User: The target is a bacterial DUF2239 family protein, or possibly one domain of it, and the binder is a nanobody. Where do they meet?
Target sequence: MEETFTAFEGSRRVAAGSRAELTERLIAAGYRPGAPLLVFSDLTGQETDLDLTGRQMPAVPRGRGRPKLGVRAKEITLLPRHWDWLARQRGGASATIRRLIDTAMKAPDTGARRDAAFRFCNAIAGDLPGFEEAMRALYAGKGFADAVAHWPRDIRAHAVRLAEPG
Starting nanobody: QVQLQESGGGLVQAGGSLRLSCAASGSSFILSPVDWDRQAPGKQRELVATITSSGSANYADSVKGRFTISRDNAKNTVYLQMNSLKPEDTAVYYCNALIKEPGGPYENYWGQGTQVTVSS

Advisor: The site spans target residues A145 to G166, mixing helices and loops. It offers basic R153, R156 and R161, acidic D146 and E164, polar H150, and a nonpolar patch at A157 and V160. Numbering is sequential along each chain, not an antibody scheme. All structures and effects here come from computed predictions, not measurements.

User: Does S32->G/Y106->W disrupt the binder's association with the target?

Advisor: No, association is predicted to improve. In the binder's CDR3, W106 covers target V160 and E164 as tyrosine did, trading a backbone hydrogen bond to R161 for a hydrogen bond to E164. CDR1 position 32 makes no lasting contact either way, though neighbouring P33 shifts from target R156 to A145. Either substitution could be responsible, and both enter the parent sequence, the best design so far.

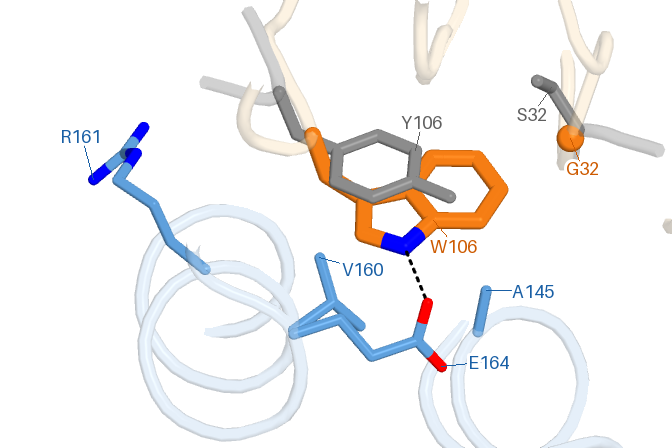
Y106->W and S32->G with target A145, V160, R161 and E164, showing old side chains in gray, new ones in orange and target residues in blue. Each close-up shows one of several predicted models, with close polar atoms joined by dashes; the description keeps to bonds found in a majority of the models.

User: Would you expect S53->D/P105->F to destabilise the complex?

Advisor: Yes, it is likely much less stable than with the parent sequence, and no reliable binding arrangement emerges. Binder S53 in CDR2 normally hydrogen-bonds to target D146, which aspartate may repel. Binder P105 in CDR3 rests against target R161.

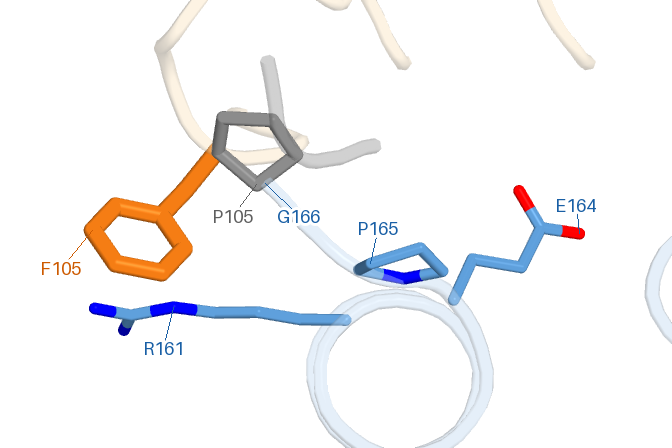
P105->F near target R161, E164, P165 and G166.

User: What's the verdict on S53->A/P105->E?

Advisor: Unfavourable, with much weaker predicted binding. Binder A53 keeps the backbone hydrogen bond to target D146 but loses the one from the hydroxyl. E105 lies against target R161 without forming a salt bridge. Serine's hydroxyl, proline's rigidity or both may matter.

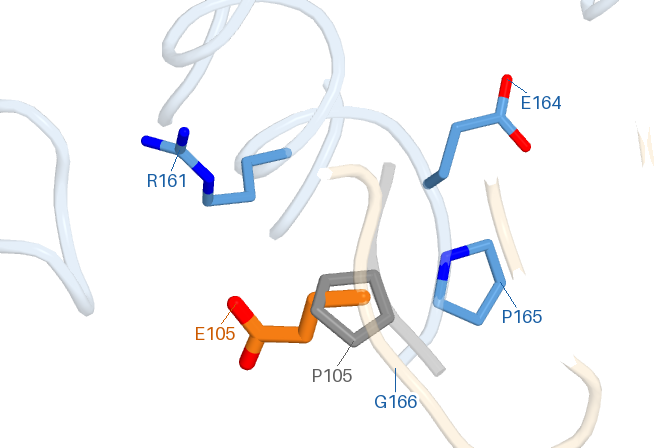
P105->E near target R161, E164, P165 and G166.

User: Tell me whether D35->Y/K100->L affects how the binder binds.

Advisor: It seems to: predicted binding weakens sharply, with no dependable model of the complex. Binder K100 only grazes the target in the parent sequence, whereas D35 in CDR1 forms salt bridges with target R153 and R156. Losing that charge is the likelier cause.

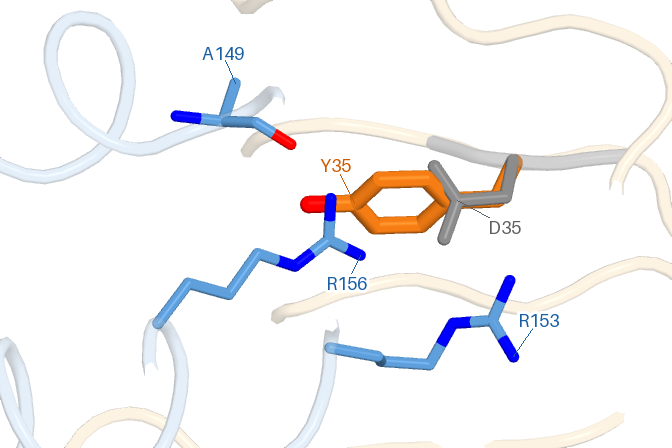
D35->Y laid onto the parent complex, with target A149, R153 and R156.

User: Does P105->I/W106->Y disrupt association?

Advisor: Yes, predicted association is severely disrupted. Binder I105 touches target R161 and P165, but Y106 lacks tryptophan's hydrogen bond to E164, and binder L98 loses target V160. Proline and tryptophan may help seat CDR3.

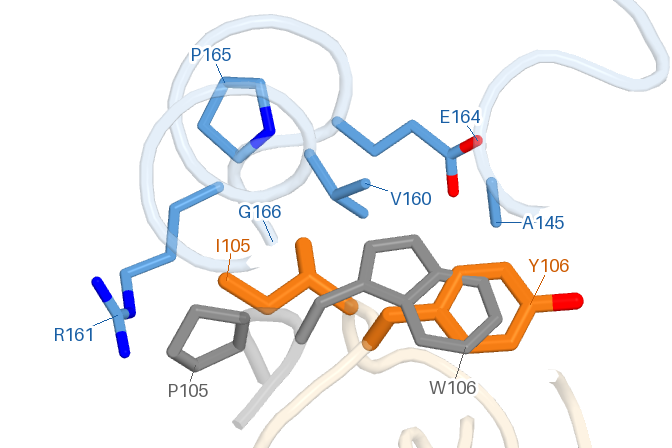
W106->Y and P105->I with target V160, R161, E164 and P165.

User: Would you expect N58->K/G104->E to destabilise the complex?

Advisor: No, stability likely stays about the same. In CDR2, K58 still touches target H150 without asparagine's hydrogen bond, suggesting that bond is dispensable. Binder position 104 remains at the fringe, by target P165. The parent sequence stays.

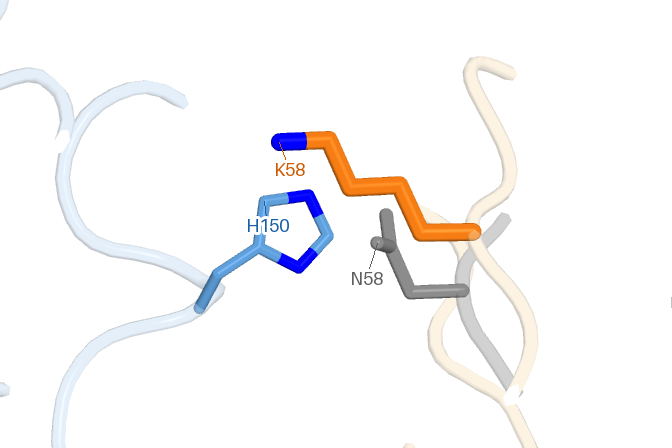
N58->K beside target H150.

User: What's the verdict on D35->N/G103->R?

Advisor: Unfavourable, with far weaker modelled binding. Binder N35 touches target R153 and hydrogen-bonds to R156, but the salt bridges vanish. R103 in CDR3 merely brushes target G166, as glycine did. Asparagine is nearly aspartate's shape, so charge probably matters, though losing glycine may contribute.

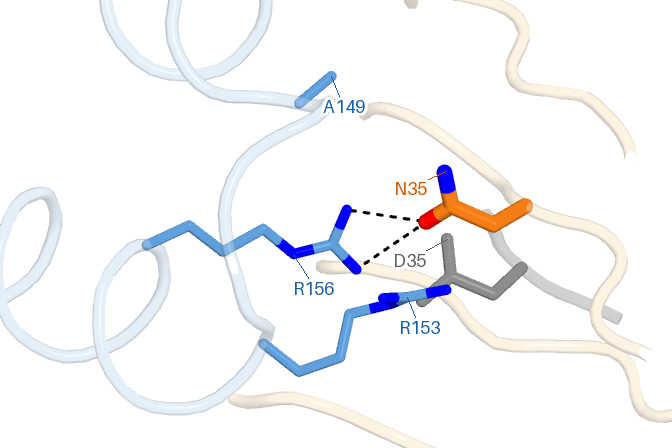
D35->N with target A149, R153 and R156.

User: Tell me whether G103->L/W106->F affects binding.

Advisor: It seems to: predicted binding drops steeply. Binder F106 covers target V160 and E164 but lacks the ring NH that can donate a hydrogen bond. L103 finds no lasting contact and may restrict a loop that needs glycine's flexibility.

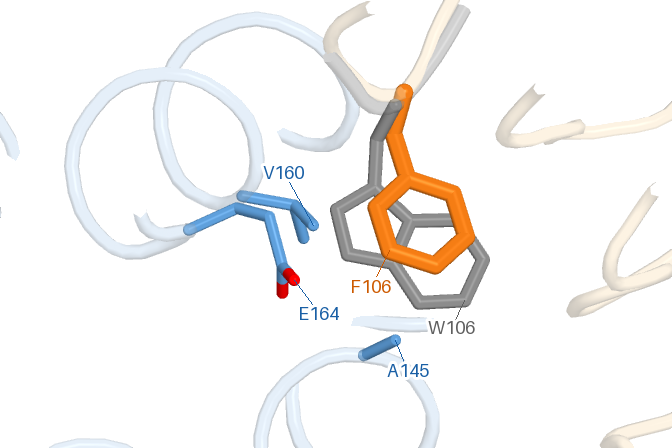
W106->F with target A145, V160 and E164.

User: Does W106->M/N108->I disrupt association?

Advisor: Yes, predicted association is badly disrupted, and the binder cannot be placed reliably. Methionine removes the broad ring over target V160, while isoleucine replaces a polar CDR3 residue beside charged target R153. Either could be costly.

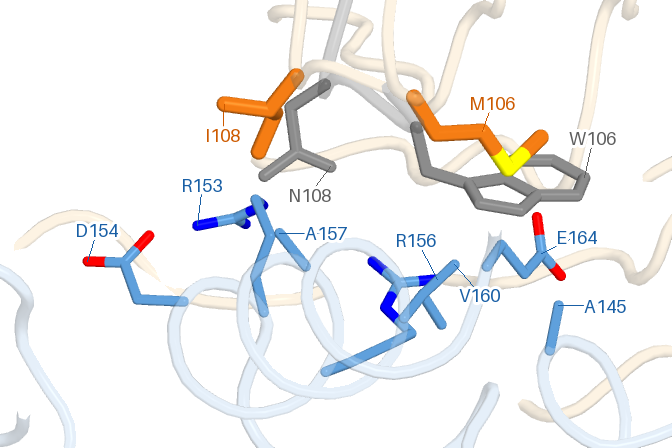
W106->M and N108->I with target R153, R156, V160 and E164.

User: Would you expect N96->D/L98->F to destabilise the complex?

Advisor: Yes, it is likely greatly destabilised, with no trustworthy arrangement. At the base of the parent's CDR3, N96 touches target R153 and hydrogen-bonds to R156, while L98 nestles against R156, A157 and V160. Aspartate looks suited to arginines, but may crowd the binder's own acids, and phenylalanine may be too bulky.

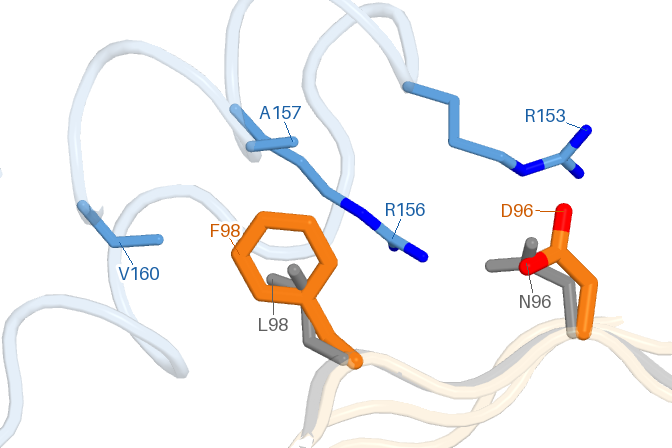
L98->F and N96->D laid onto the parent complex, with target R153, R156, A157 and V160.

User: What's the verdict on S54->I/E107->Q?

Advisor: Unfavourable, with much weaker computed binding. In CDR2, I54 loses serine's backbone hydrogen bond to target D146. In CDR3, neutral Q107 gives up the salt bridge to target R161. Both edges of the interface lose a polar anchor, so either may explain it.

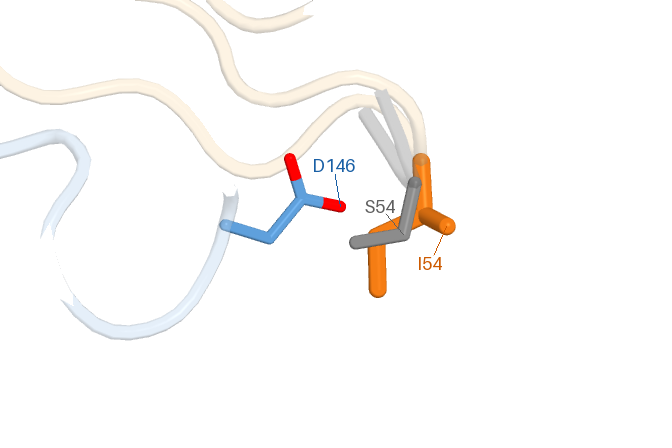
S54->I beside target D146.

User: Tell me whether N58->V/N96->S affects binding.

Advisor: It seems to: predicted binding weakens greatly. Binder V58 touches target H150 without a hydrogen bond, a loss tolerated earlier with lysine. Suspicion therefore falls more on the shorter S96, which hydrogen-bonds to target R153 but no longer to R156.

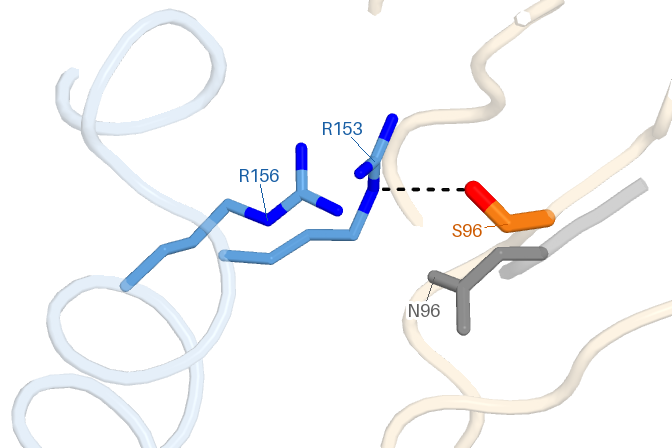
N96->S with target R153 and R156.

User: Does G103->S/W106->E disrupt association?

Advisor: Yes, severe disruption is predicted, with no credible placement of the binder. Glutamate would bring negative charge near target E164 and cover nonpolar V160 poorly. Serine may also constrain the binder's loop.

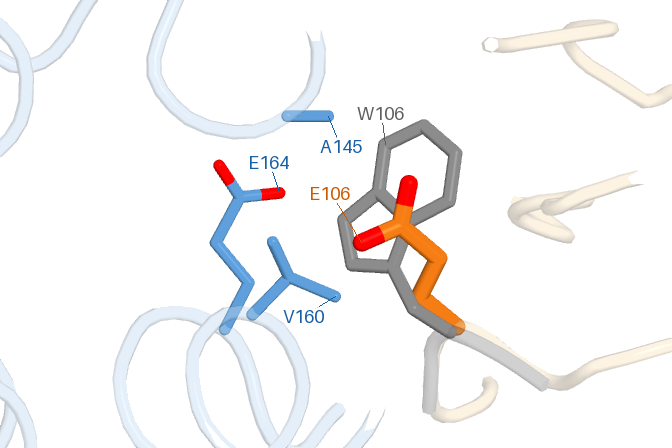
W106->E laid onto the parent complex, with target A145, V160 and E164.

User: Would you expect T50->H/G103->H to destabilise the complex?

Advisor: Yes, it is likely far less stable, and its geometry is uncertain. Binder T50 in CDR2 sits against target H150, where a ring may not fit. Histidine also removes the flexible glycine near target G166.

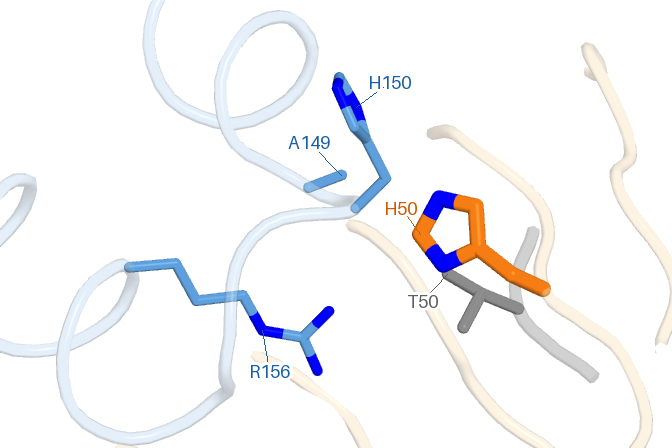
T50->H with target A149, H150 and R156.

User: What's the verdict on E101->P/G104->L?

Advisor: Favourable: predicted binding improves, and both substitutions join the parent sequence. Neither new CDR3 residue holds a lasting target contact, so the effect looks indirect, perhaps through a stiffer loop. Binder N96 gains a hydrogen bond to target R153, and N108 now hydrogen-bonds to R156 and the R153 backbone. Binder W106 stays on target V160, exchanging its E164 contacts for a backbone hydrogen bond to R161.

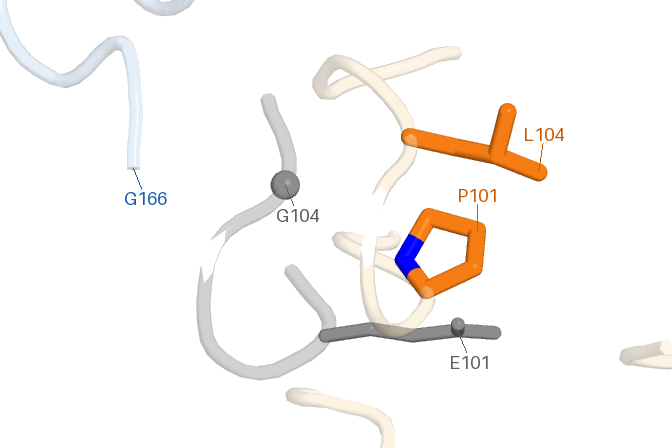
G104->L and E101->P near target G166.

User: Tell me whether S53->Y/N108->W affects binding.

Advisor: It seems to: predicted binding falls far below the new parent's, with no convincing arrangement. Large rings replace small hydrogen-bonding residues, binder S53 at target D146 and binder N108 at target R153 and R156. Crowding is plausible at either spot.

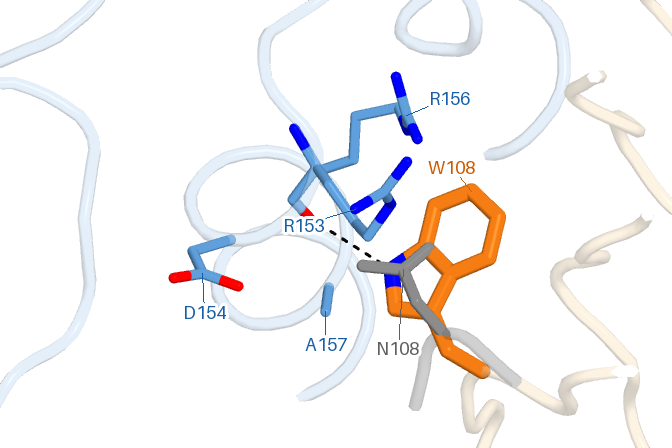
N108->W with target R153, D154, R156 and A157.

User: Does W106->I/N108->E disrupt association?

Advisor: Yes, predicted association is strongly disrupted. Binder E108 trades asparagine's hydrogen bonds for a salt bridge with target R156. I106 touches target V160 and E164, but its backbone hydrogen bond moves from R161 to E164, and binder P105 loses R161. The new charge pair apparently cannot make up for these changes.

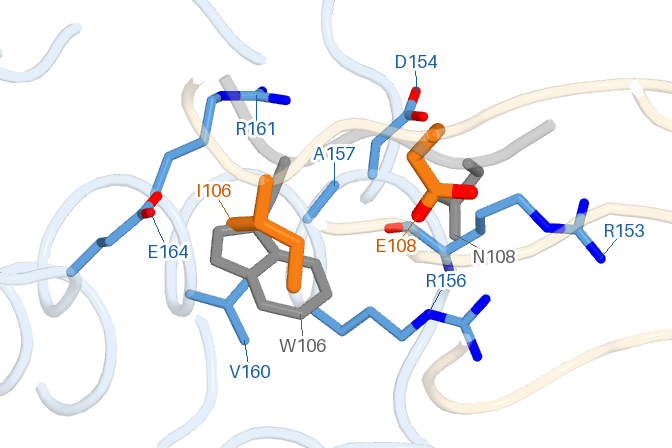
N108->E and W106->I with target R153, R156, V160, R161 and E164.

User: Would you expect T52->R/W106->F to destabilise the complex?

Advisor: Yes, it is likely destabilised. In CDR2, R52 keeps threonine's contact with target D146, reaches A149, and hydrogen-bonds to H150 and the D146 backbone. However, F106 lacks the backbone hydrogen bond to target R161, and binder L98 and N108 lose their contacts with target R156. Gains at the edge may not offset losses at the centre.

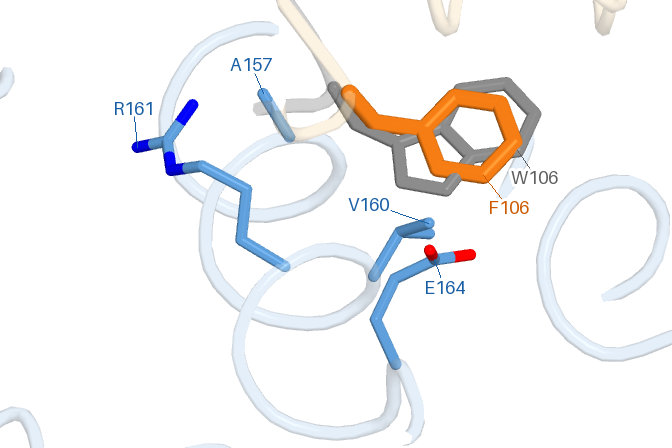
W106->F with target A157, V160, R161 and E164.

User: Which design is best overall?

Advisor: The one carrying S32->G/E101->P/G104->L/Y106->W, which has a confidently modelled interface and is predicted to bind far better than the start.
Final nanobody: QVQLQESGGGLVQAGGSLRLSCAASGSSFILGPVDWDRQAPGKQRELVATITSSGSANYADSVKGRFTISRDNAKNTVYLQMNSLKPEDTAVYYCNALIKPPGLPWENYWGQGTQVTVSS

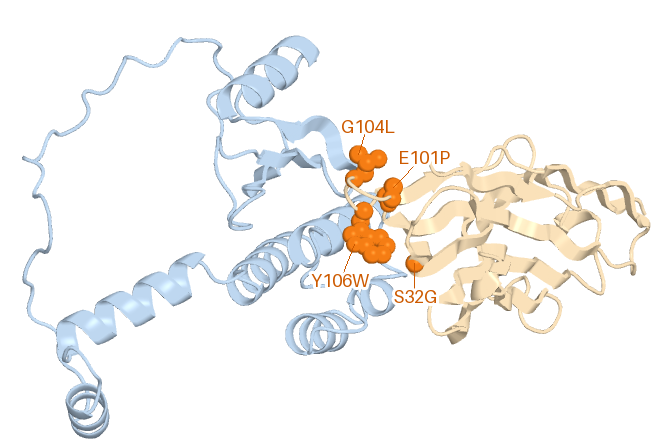
The whole final complex, with the target pale blue, the binder pale orange and the substituted side chains as orange spheres.

User: What does this target want from a binder?

Advisor: The predictions favour acids facing its arginines: binder D35 at R153 and R156, framework D37 at R153, and E107 at R161. Neutral asparagines at binder 96 and 108 add hydrogen bonds to R153 and R156, while framework W110 lies against R153.

The target's nonpolar patch suits binder L98 and W106, with P105 against R161. Target D146 suits small polar S53 and S54, and target H150 suits compact T50, with some latitude at binder 58. Away from the main contacts, the predictions favour keeping G103 alongside P101 and L104.

Avoid neutralising the acids, replacing W106, or putting bulky residues at binder 50, 53, 98 or 108. Substitutions always come in pairs here, so each single-position preference remains an inference.